Designing a minibinder against S-adenosylhomocysteine hydrolase

The target is S-adenosylhomocysteine hydrolase from Betaproteobacteria.

Target sequence: MPQITVKEKVVAKIKRSPSSVFLRKEFDRLGNYRQVSRAVHEVTASGLLIKVGFGLYAKARPSTLGGKPVPAIPLINIGLQVMQKIGIKAEVGKDARALQEGRSTQVPMLPIINVGRARVSRKITVGKRQVVYEKS

Starting binder: MKKVEYKLRGIFDNPEEGLETLEINYLQLSSDGKKLLEFVKKGKKPRLKIKLSPSLPYIKFIVKEITIYPADPNDPNKVIVEVVLEEIQ

Co-folded model of the target and the binder:
């Protein structure tokens, strides 16, 4: 029987997952450190993933504006999924909340996430765009 | 009953940064970015389904206008990009 490669296991995990975001450690069980590191690098280089921070990856899609791949979901959604995976309660920032609750029709251009009183130092970035943390 | 207009507004170092930011921060489908590009190039008002926030459903919009104007009289490279979306249906 042909064996499934570590790269094929990484691809299968990405495609089957309901999450659009992955911590690097979520791939650890798929092979040894060297095999997994190479597989994740290759999958990212192929445009199936995009690295959005240290040990942070998101599902990717081609950009309609040309150039490098972009995340498959909005950057604010990536921020919320990362917070969920690292155990931090987070919600959209106050301006997006005002929009959700009908108090505003101004759609914020910054991907602001309220993290309560948590101390978050993770940088979540796509190009020059970065998730912004708000505290309450 | 009036149709609700939504405004996306940001300050950028150039207009291209504004369009790229819109794609990355708000669009879930690459076809929506293509529709916005065609509006900028050809003046056709596209219809988009956008999820303005993770908690909101997808809503149909028409892109009514995109306006680009100076943001800072002391920095000629900084622009405000304003996108007006009108909810339909």
């Amino acid at each position: 029987m042909p064996q499934i490669t570590v790269k094929e296991k990484v691809v299968a995990k990405i495609k089957r997952s309901p999450s659009s975001v992955f911590l690097r450690k979520e791939f650890d069980r798929l092979g040894n450190y060297r095999q997994v590191s190479r597989a994740v690098h290759e999958v990212t280089a192929s445009g199936l993933l995009i690295k959005v921070g240290f040990g942070l990856y998101a599902k990717a899609r081609p950009s309609t504006l040309g150039g490098k791949p972009v995340p498959a979901i909005p950057l604010i959604n990536i921020g919320l999924q990362v917070m969920q995976k690292i155990g931090i309660k987070a919600e959209v920032g106050k301006d997006a909340r005002a929009l959700q609750e009908g108090r505003s029709t101004q759609v914020p251009m910054l991907p602001i996430i309220n993290v309560g009183r948590a101390r978050v130092s993770r940088k979540i970035t796509v190009g020059k765009r970065q998730v912004v943390y708000e505290k309450s | 009953m009036k149709k609700v207009e939504y405004k996306l507004r940001g300050i950028f170092d150039n207009p291209e940064e504004g369009l790229e930011t819109l794609e990355i921060n708000y669009l879930q489908l690459s076809s929506d970015g293509k529709k916005l590009l065609e509006f900028v190039k050809k003046g056709k008002k596209p219809r988009l389904k956008i999820k303005l926030s993770p908690s909101l459903p997808y809503i149909k919009f028409i892109v009514k206008e995109i306006t680009i104007y100076p943001a800072d009289p002391n920095d000629p490279n900084k622009v405000i990009v304003e996108v007006v979306l009108e909810e339909i249906q």

Nothing here is measured at the bench: all structures and effects on binding are computed predictions.

1. Binder I24 rests against target V70, L75, V126 and R129, while binder S30 grazes target T64. Does I24V/S30Y improve the fit? Prediction: No, binding is about the same, and the starting design remains the baseline. V24 keeps the backbone hydrogen bond to target L75 but no longer reaches R129, and Y30 still only grazes the target. A shorter branched side chain seems tolerable at 24.

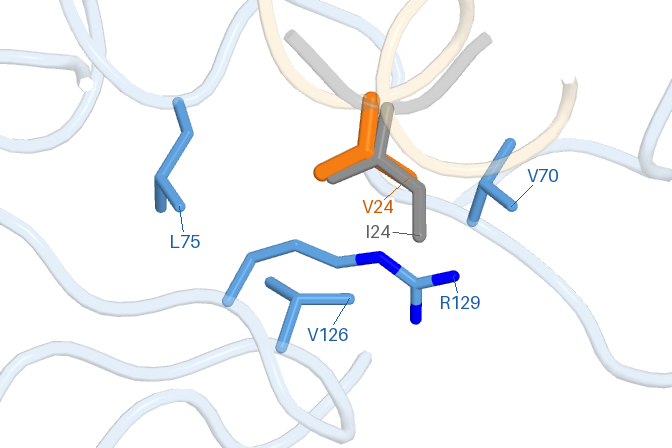
I24V beside target V70, L75, V126 and R129, with the old side chain gray, the new one orange and target residues blue. These views use one predicted model apiece and draw its polar contacts as dashes; some don't hold up in repeat predictions, and the text doesn't count them.

2. Binder Y26 lies on target V107, P108 and M109 and hydrogen-bonds to the P108 backbone; binder R47 makes no lasting contact. How does Y26F/R47K change affinity? Prediction: It probably raises it, and both mutations join the baseline. F26 keeps target V107 and M109, and binder S55 gains a backbone hydrogen bond to target Q100. This greasy patch may prefer a ring without a hydroxyl, although K47, still off the interface, could contribute.

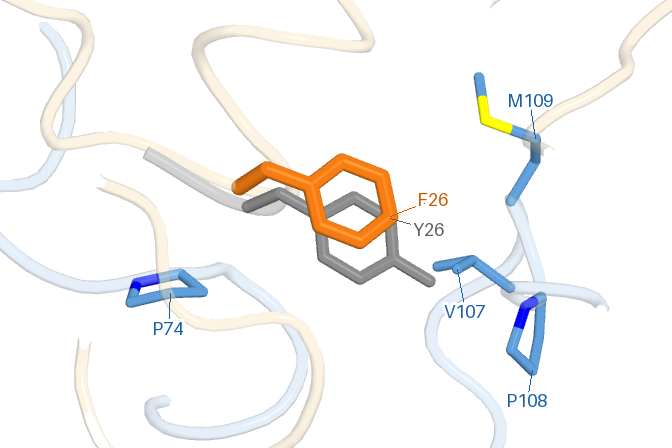
Y26F beside target P74, V107, P108 and M109.

3. The backbone of binder E17 hydrogen-bonds to target R129, and binder P54 nestles against target I76, N77, L80 and V92. Does E17W/P54H reduce affinity? Prediction: Yes, sharply, so the baseline stands. The binder cannot be placed reliably. Losing an acid near arginine, or pushing a polar ring into a mostly nonpolar patch, might be responsible.

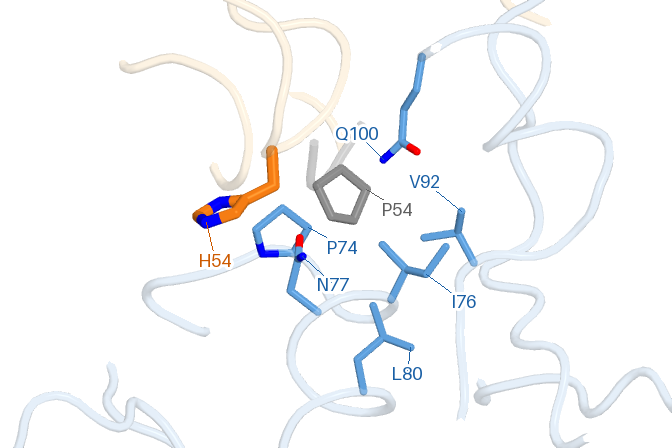
P54H with target I76, N77, L80 and V92.

4. Binder E17 still holds target R129 through its backbone, while binder I59 has no stable partner on the target. Is E17D/I59G enhancing, neutral or detrimental? Prediction: Enhancing, and both are kept. D17 retains the hydrogen bond and adds salt bridges to target K128 and R129. The shorter acid plausibly positions its charge better, though an indirect effect of G59, which stays out of contact, cannot be excluded.

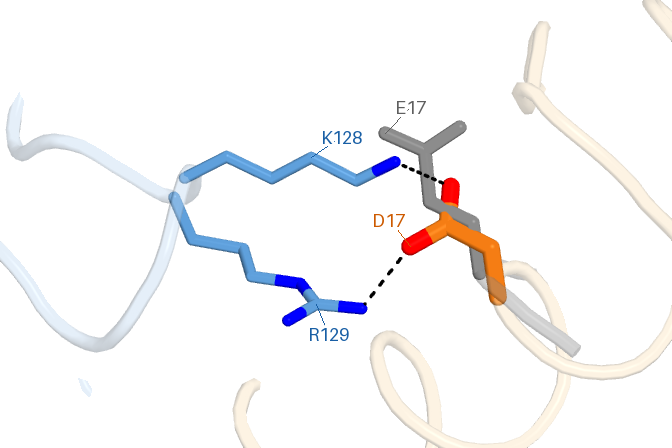
E17D beside target K128 and R129.

5. Binder T21 touches and hydrogen-bonds to target R129; binder S30 has no persistent contact. Is T21N/S30E better, worse or the same as the baseline? Prediction: Better, and it becomes the baseline. N21 leans on target R129 without the hydrogen bond, and E30 meets target T64. Binder E23 and I24 gain packing against target V70 and L75 respectively, while binder N25 loses its bond to the target M109 backbone. Closer packing may outweigh the lost bonds.

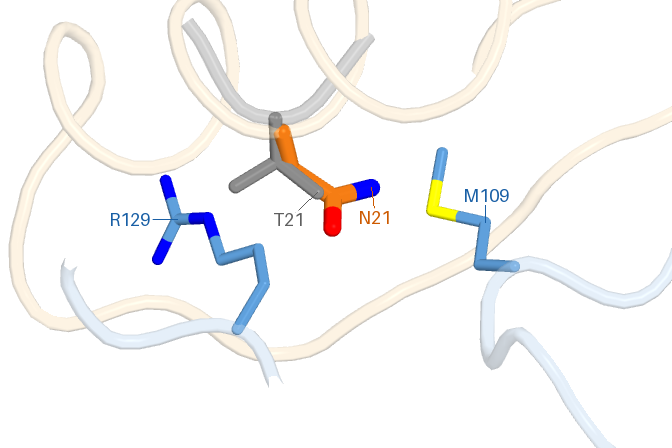
T21N near target M109 and R129.

6. Binder L27 hydrogen-bonds through its backbone to target R61, and binder K34 rests on target T64. Does L27R/K34L improve complementarity? Prediction: No, binding worsens, and neither is kept. R27 keeps the bond and reaches target P74, but brings a positive charge close to target R61. L34 lets go of the target, and packing against target L65 and V70 thins. Repulsion and lost packing could both matter.

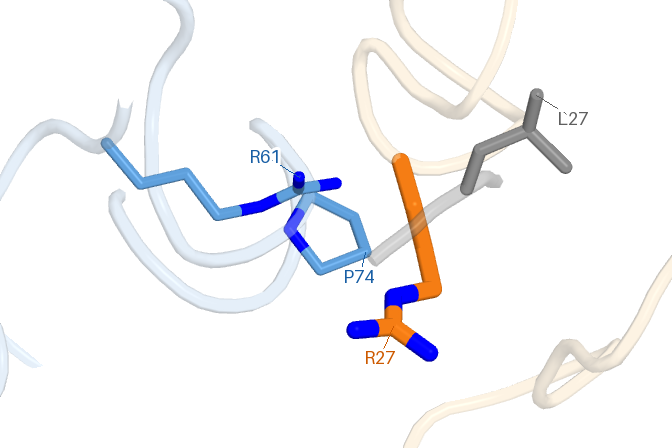
L27R beside target R61 and P74.

7. Binder Y6 covers target L99, T105 and V107, binder N25 brushes the surface around target M109, and binder L56 touches target Q100. What does Y6R/N25Q/L56A do to affinity? Prediction: It probably lowers it greatly, and the baseline holds. No dependable pose emerges. The longer amide may crowd position 25, or alanine may give up useful packing, but the causes cannot be separated.

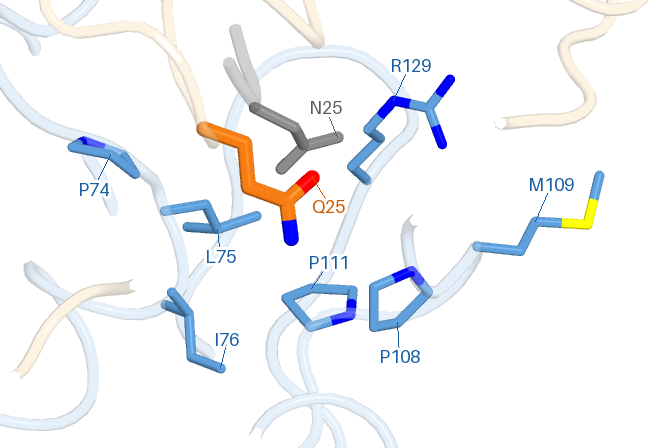
N25Q among target P74, L75, M109, P111 and R129.

8. Binder N21 leans on target R129, binder Q28 touches target P74 and bonds through its backbone to target R61, and binder G33 skims target T64. Does N21D/Q28V/G33A weaken binding? Prediction: Yes, severely, and it is dropped. The binder shifts, leaving V28 and A33 without stable contacts. D21 forms a salt bridge to target R129, but binder D17 and E20 lose theirs to it, and binder D13 loses target K128. The added acid may compete with its neighbors.

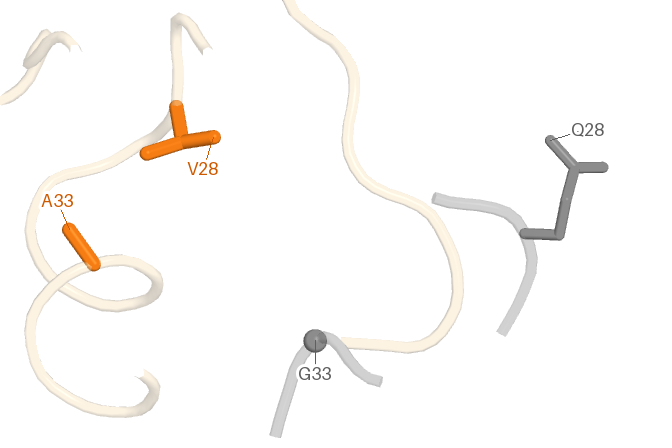
Q28V and G33A, with the old binder laid onto the new pose and no target residue near enough to draw.

9. Binder E5 skims target T105; binder L27 and Q28 both offer backbone hydrogen bonds to target R61, and Q28 also touches target P74. Would you call E5Q/L27I/Q28D enhancing, neutral or detrimental? Prediction: Enhancing, and all three enter the baseline. Q5 stays peripheral, I27 keeps its bond, and D28 makes only glancing contacts. Binder L29 settles on target R61 as binder E30 leaves target T64. An acid near that arginine may help, but the contacts do not clearly explain the gain.

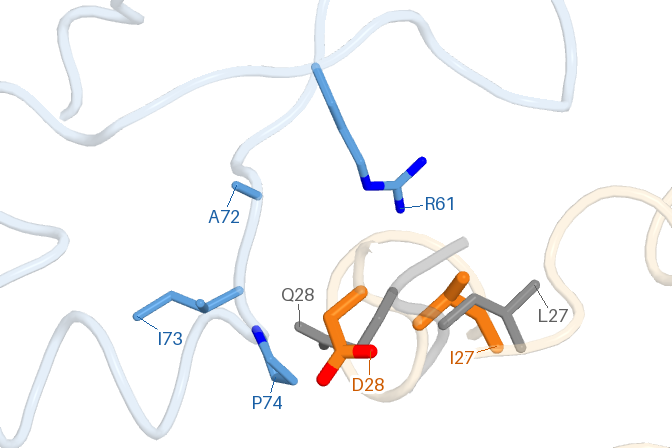
Q28D and L27I with target R61, A72, I73 and P74.

10. Binder E20 forms a salt bridge with target R129, while L22, in the same binder helix, has no regular contact. Does E20D/L22P bind better, worse or the same? Prediction: Far worse, so the baseline stays. The binder's placement becomes uncertain. Proline lacks the backbone NH that a helix uses and may disrupt it; the shorter acid could also fall short of its partner.

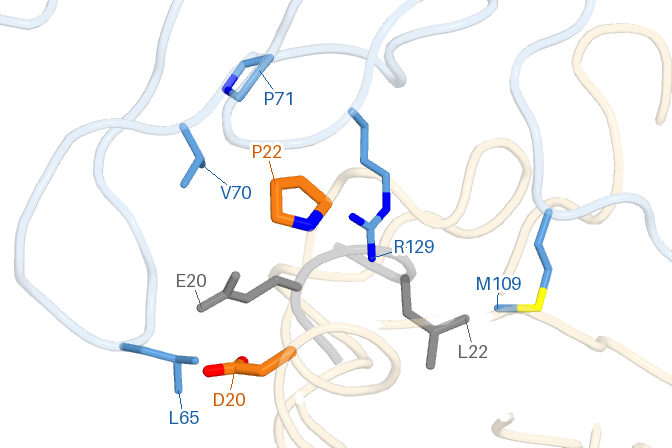
E20D and L22P near target L65, V70, M109 and R129.

11. Binder E23 pairs with target R61, hydrogen-bonds to target S63 and T64, and touches target L65 and V70. Binder Y6 and P54 occupy the patches around target L99 and I76 respectively. Does Y6R/E23I/P54L improve the fit? Prediction: No, binding is roughly unchanged, and the baseline is retained. R6 keeps target L99 and T105, I23 keeps only target L65 and V70, and L54 disengages. The pose shifts, bringing binder N25, L56 and P57 onto target P111, P74 and I76, which may compensate.

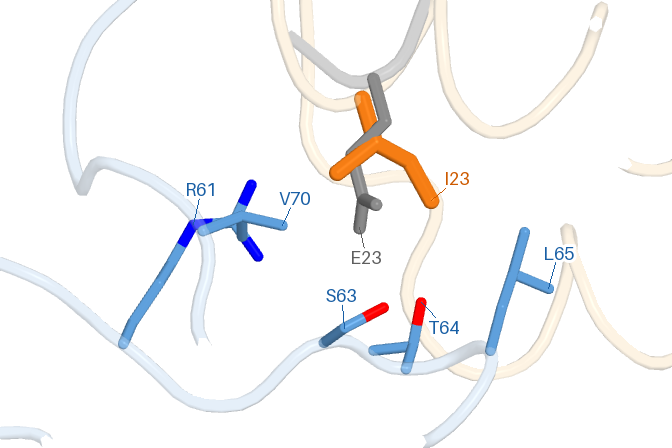
E23I with target R61, S63, T64, L65 and V70.

12. Binder N21 touches target R129, binder E23 holds its polar network around target R61, and binder L52 meets target V107. How does N21D/E23D/L52F change affinity? Prediction: It probably lowers it steeply, and nothing is kept. Without a trustworthy pose, the reason is conjecture: an extra acid at 21, a shorter reach at 23 or added bulk at 52.

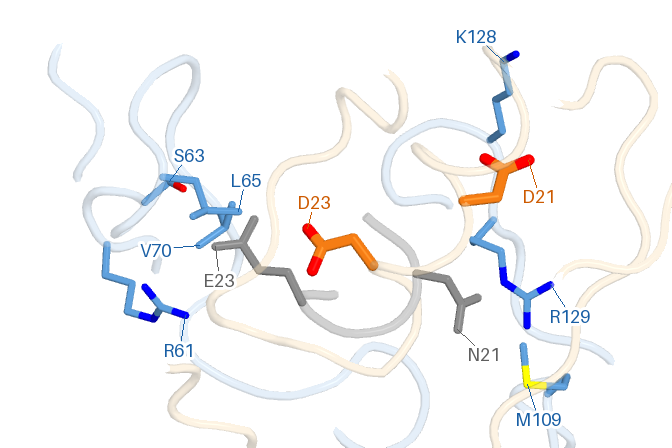
E23D and N21D near target R61, S63, L65, K128 and R129.

13. Binder F26 spans target V107 and M109, while the binder's I27 backbone and L29 engage target R61. Does F26W/I27V/L29I reduce affinity? Prediction: Yes, greatly, and the baseline stands. W26 retains only target V107, V27 merely grazes target R61, and I29 loses contact. Each mutation preserves hydrophobic character, which suggests that shape matters along this stretch.

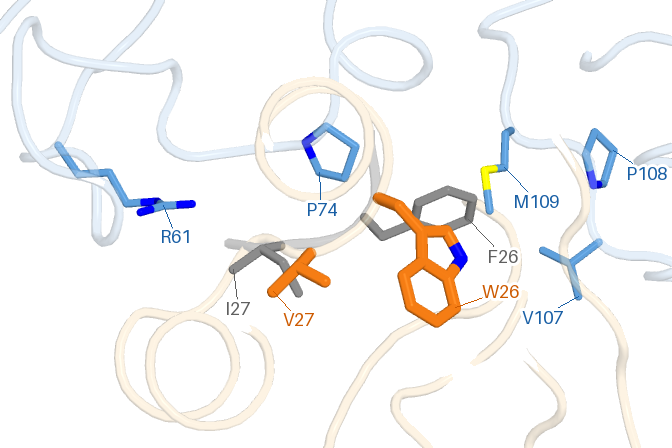
F26W and I27V with target R61, P74, V107 and M109.

14. Binder D13 pairs with target K128, binder N21 rests on target R129, and binder D28 brushes target R61 and A72 through P74. Is D13N/N21D/D28Q enhancing, neutral or detrimental? Prediction: Strongly detrimental, and it is discarded. Q28 regains target P74, but neutral N13 gives up its salt bridge. D21 again pairs with target R129 while binder D17 and E20 lose their bridges to it, hinting that the placement of acids matters.

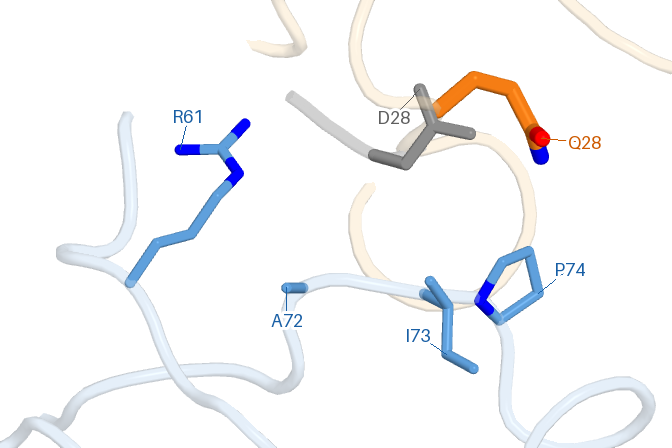
D28Q beside target R61, A72, I73 and P74.

15. Binder K7 bonds backbone to backbone with target T105 and V107, and binder N21 touches target R129. Is K7P/N21W better, worse or the same as the baseline? Prediction: Much worse, and neither is adopted. W21 adds packing and a hydrogen bond at target M109, but P7 loses the strand pairing, and binder L52 and S53 release target V107 and Q100. Proline's missing NH is a plausible cause, though tryptophan may share the blame.

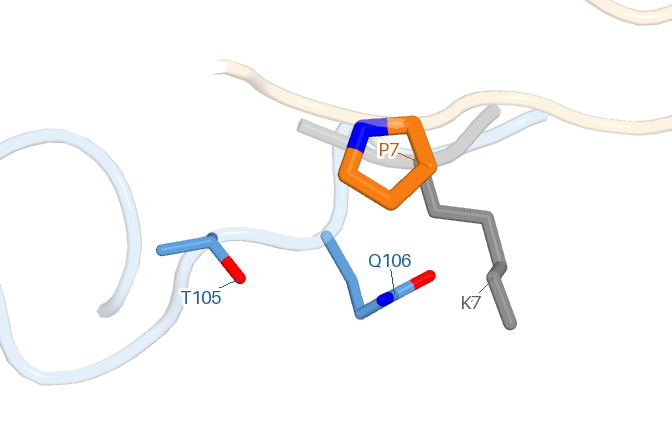
K7P beside target T105 and Q106.

16. Binder V4 skims target T105, and binder R9 skims target V107 and M109. Binder I24 sits against target L75, V126 and R129, bonded to the L75 backbone. Does V4Q/R9D/I24W improve complementarity? Prediction: No, binding worsens greatly, and the baseline remains. Q4 stays marginal and D9 hydrogen-bonds to target Q106, but W24 loses its hold, and binder E20 loses its salt bridge. Tryptophan is probably too large for a site that accepts isoleucine or valine.

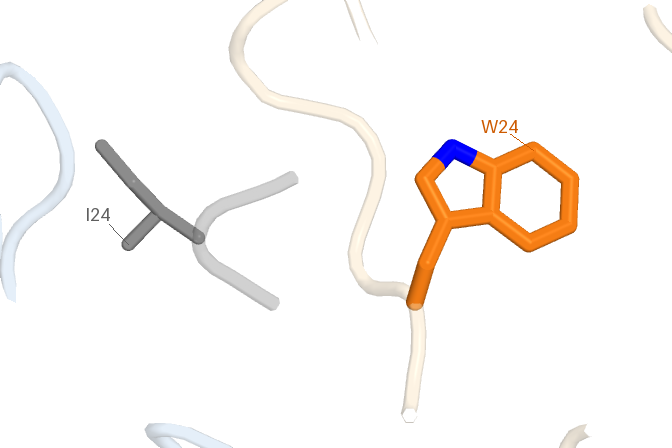
I24W, with the old binder laid onto the new pose and no target residue near enough to draw.

The best design comes from trial 9, carries E5Q/E17D/T21N/Y26F/L27I/Q28D/S30E/R47K/I59G, and is predicted to bind far better than the start.

Final binder: MKKVQYKLRGIFDNPEDGLENLEINFIDLESDGKKLLEFVKKGKKPKLKIKLSPSLPYGKFIVKEITIYPADPNDPNKVIVEVVLEEIQ

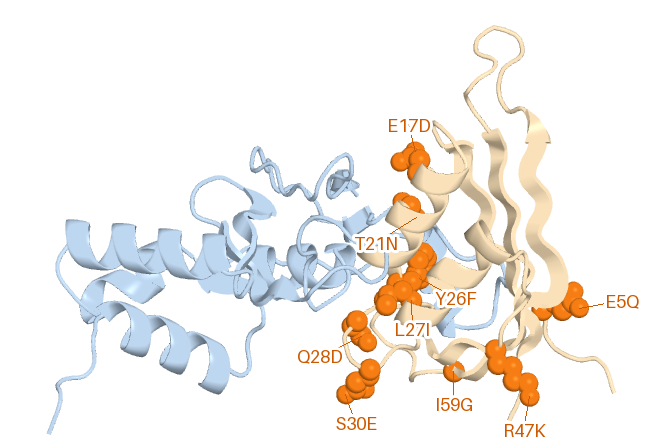
The final complex, with the target pale blue, the binder pale orange and side chains that differ from the start as orange spheres.

So what does this target want? With no mutation tested alone, the answer is an inference. The predictions favor acids at binder 13, 17 and 20 facing target K128 and R129, with aspartate at 17 and neutral asparagine at 21. They favor a compact branched hydrophobe at binder 24, phenylalanine at 26 against target V107 and M109, and a backbone at binder 7 free to pair with target T105 and V107. Binder Y6, E23 and P54 also carry much of the interface, although a shifted pose tolerates their joint replacement.

The predictions disfavor designs with proline at binder 7 or 22, tryptophan at 24 or 26, arginine at 27 beside target R61, or aspartate at 21, where a new salt bridge can come at the expense of existing ones.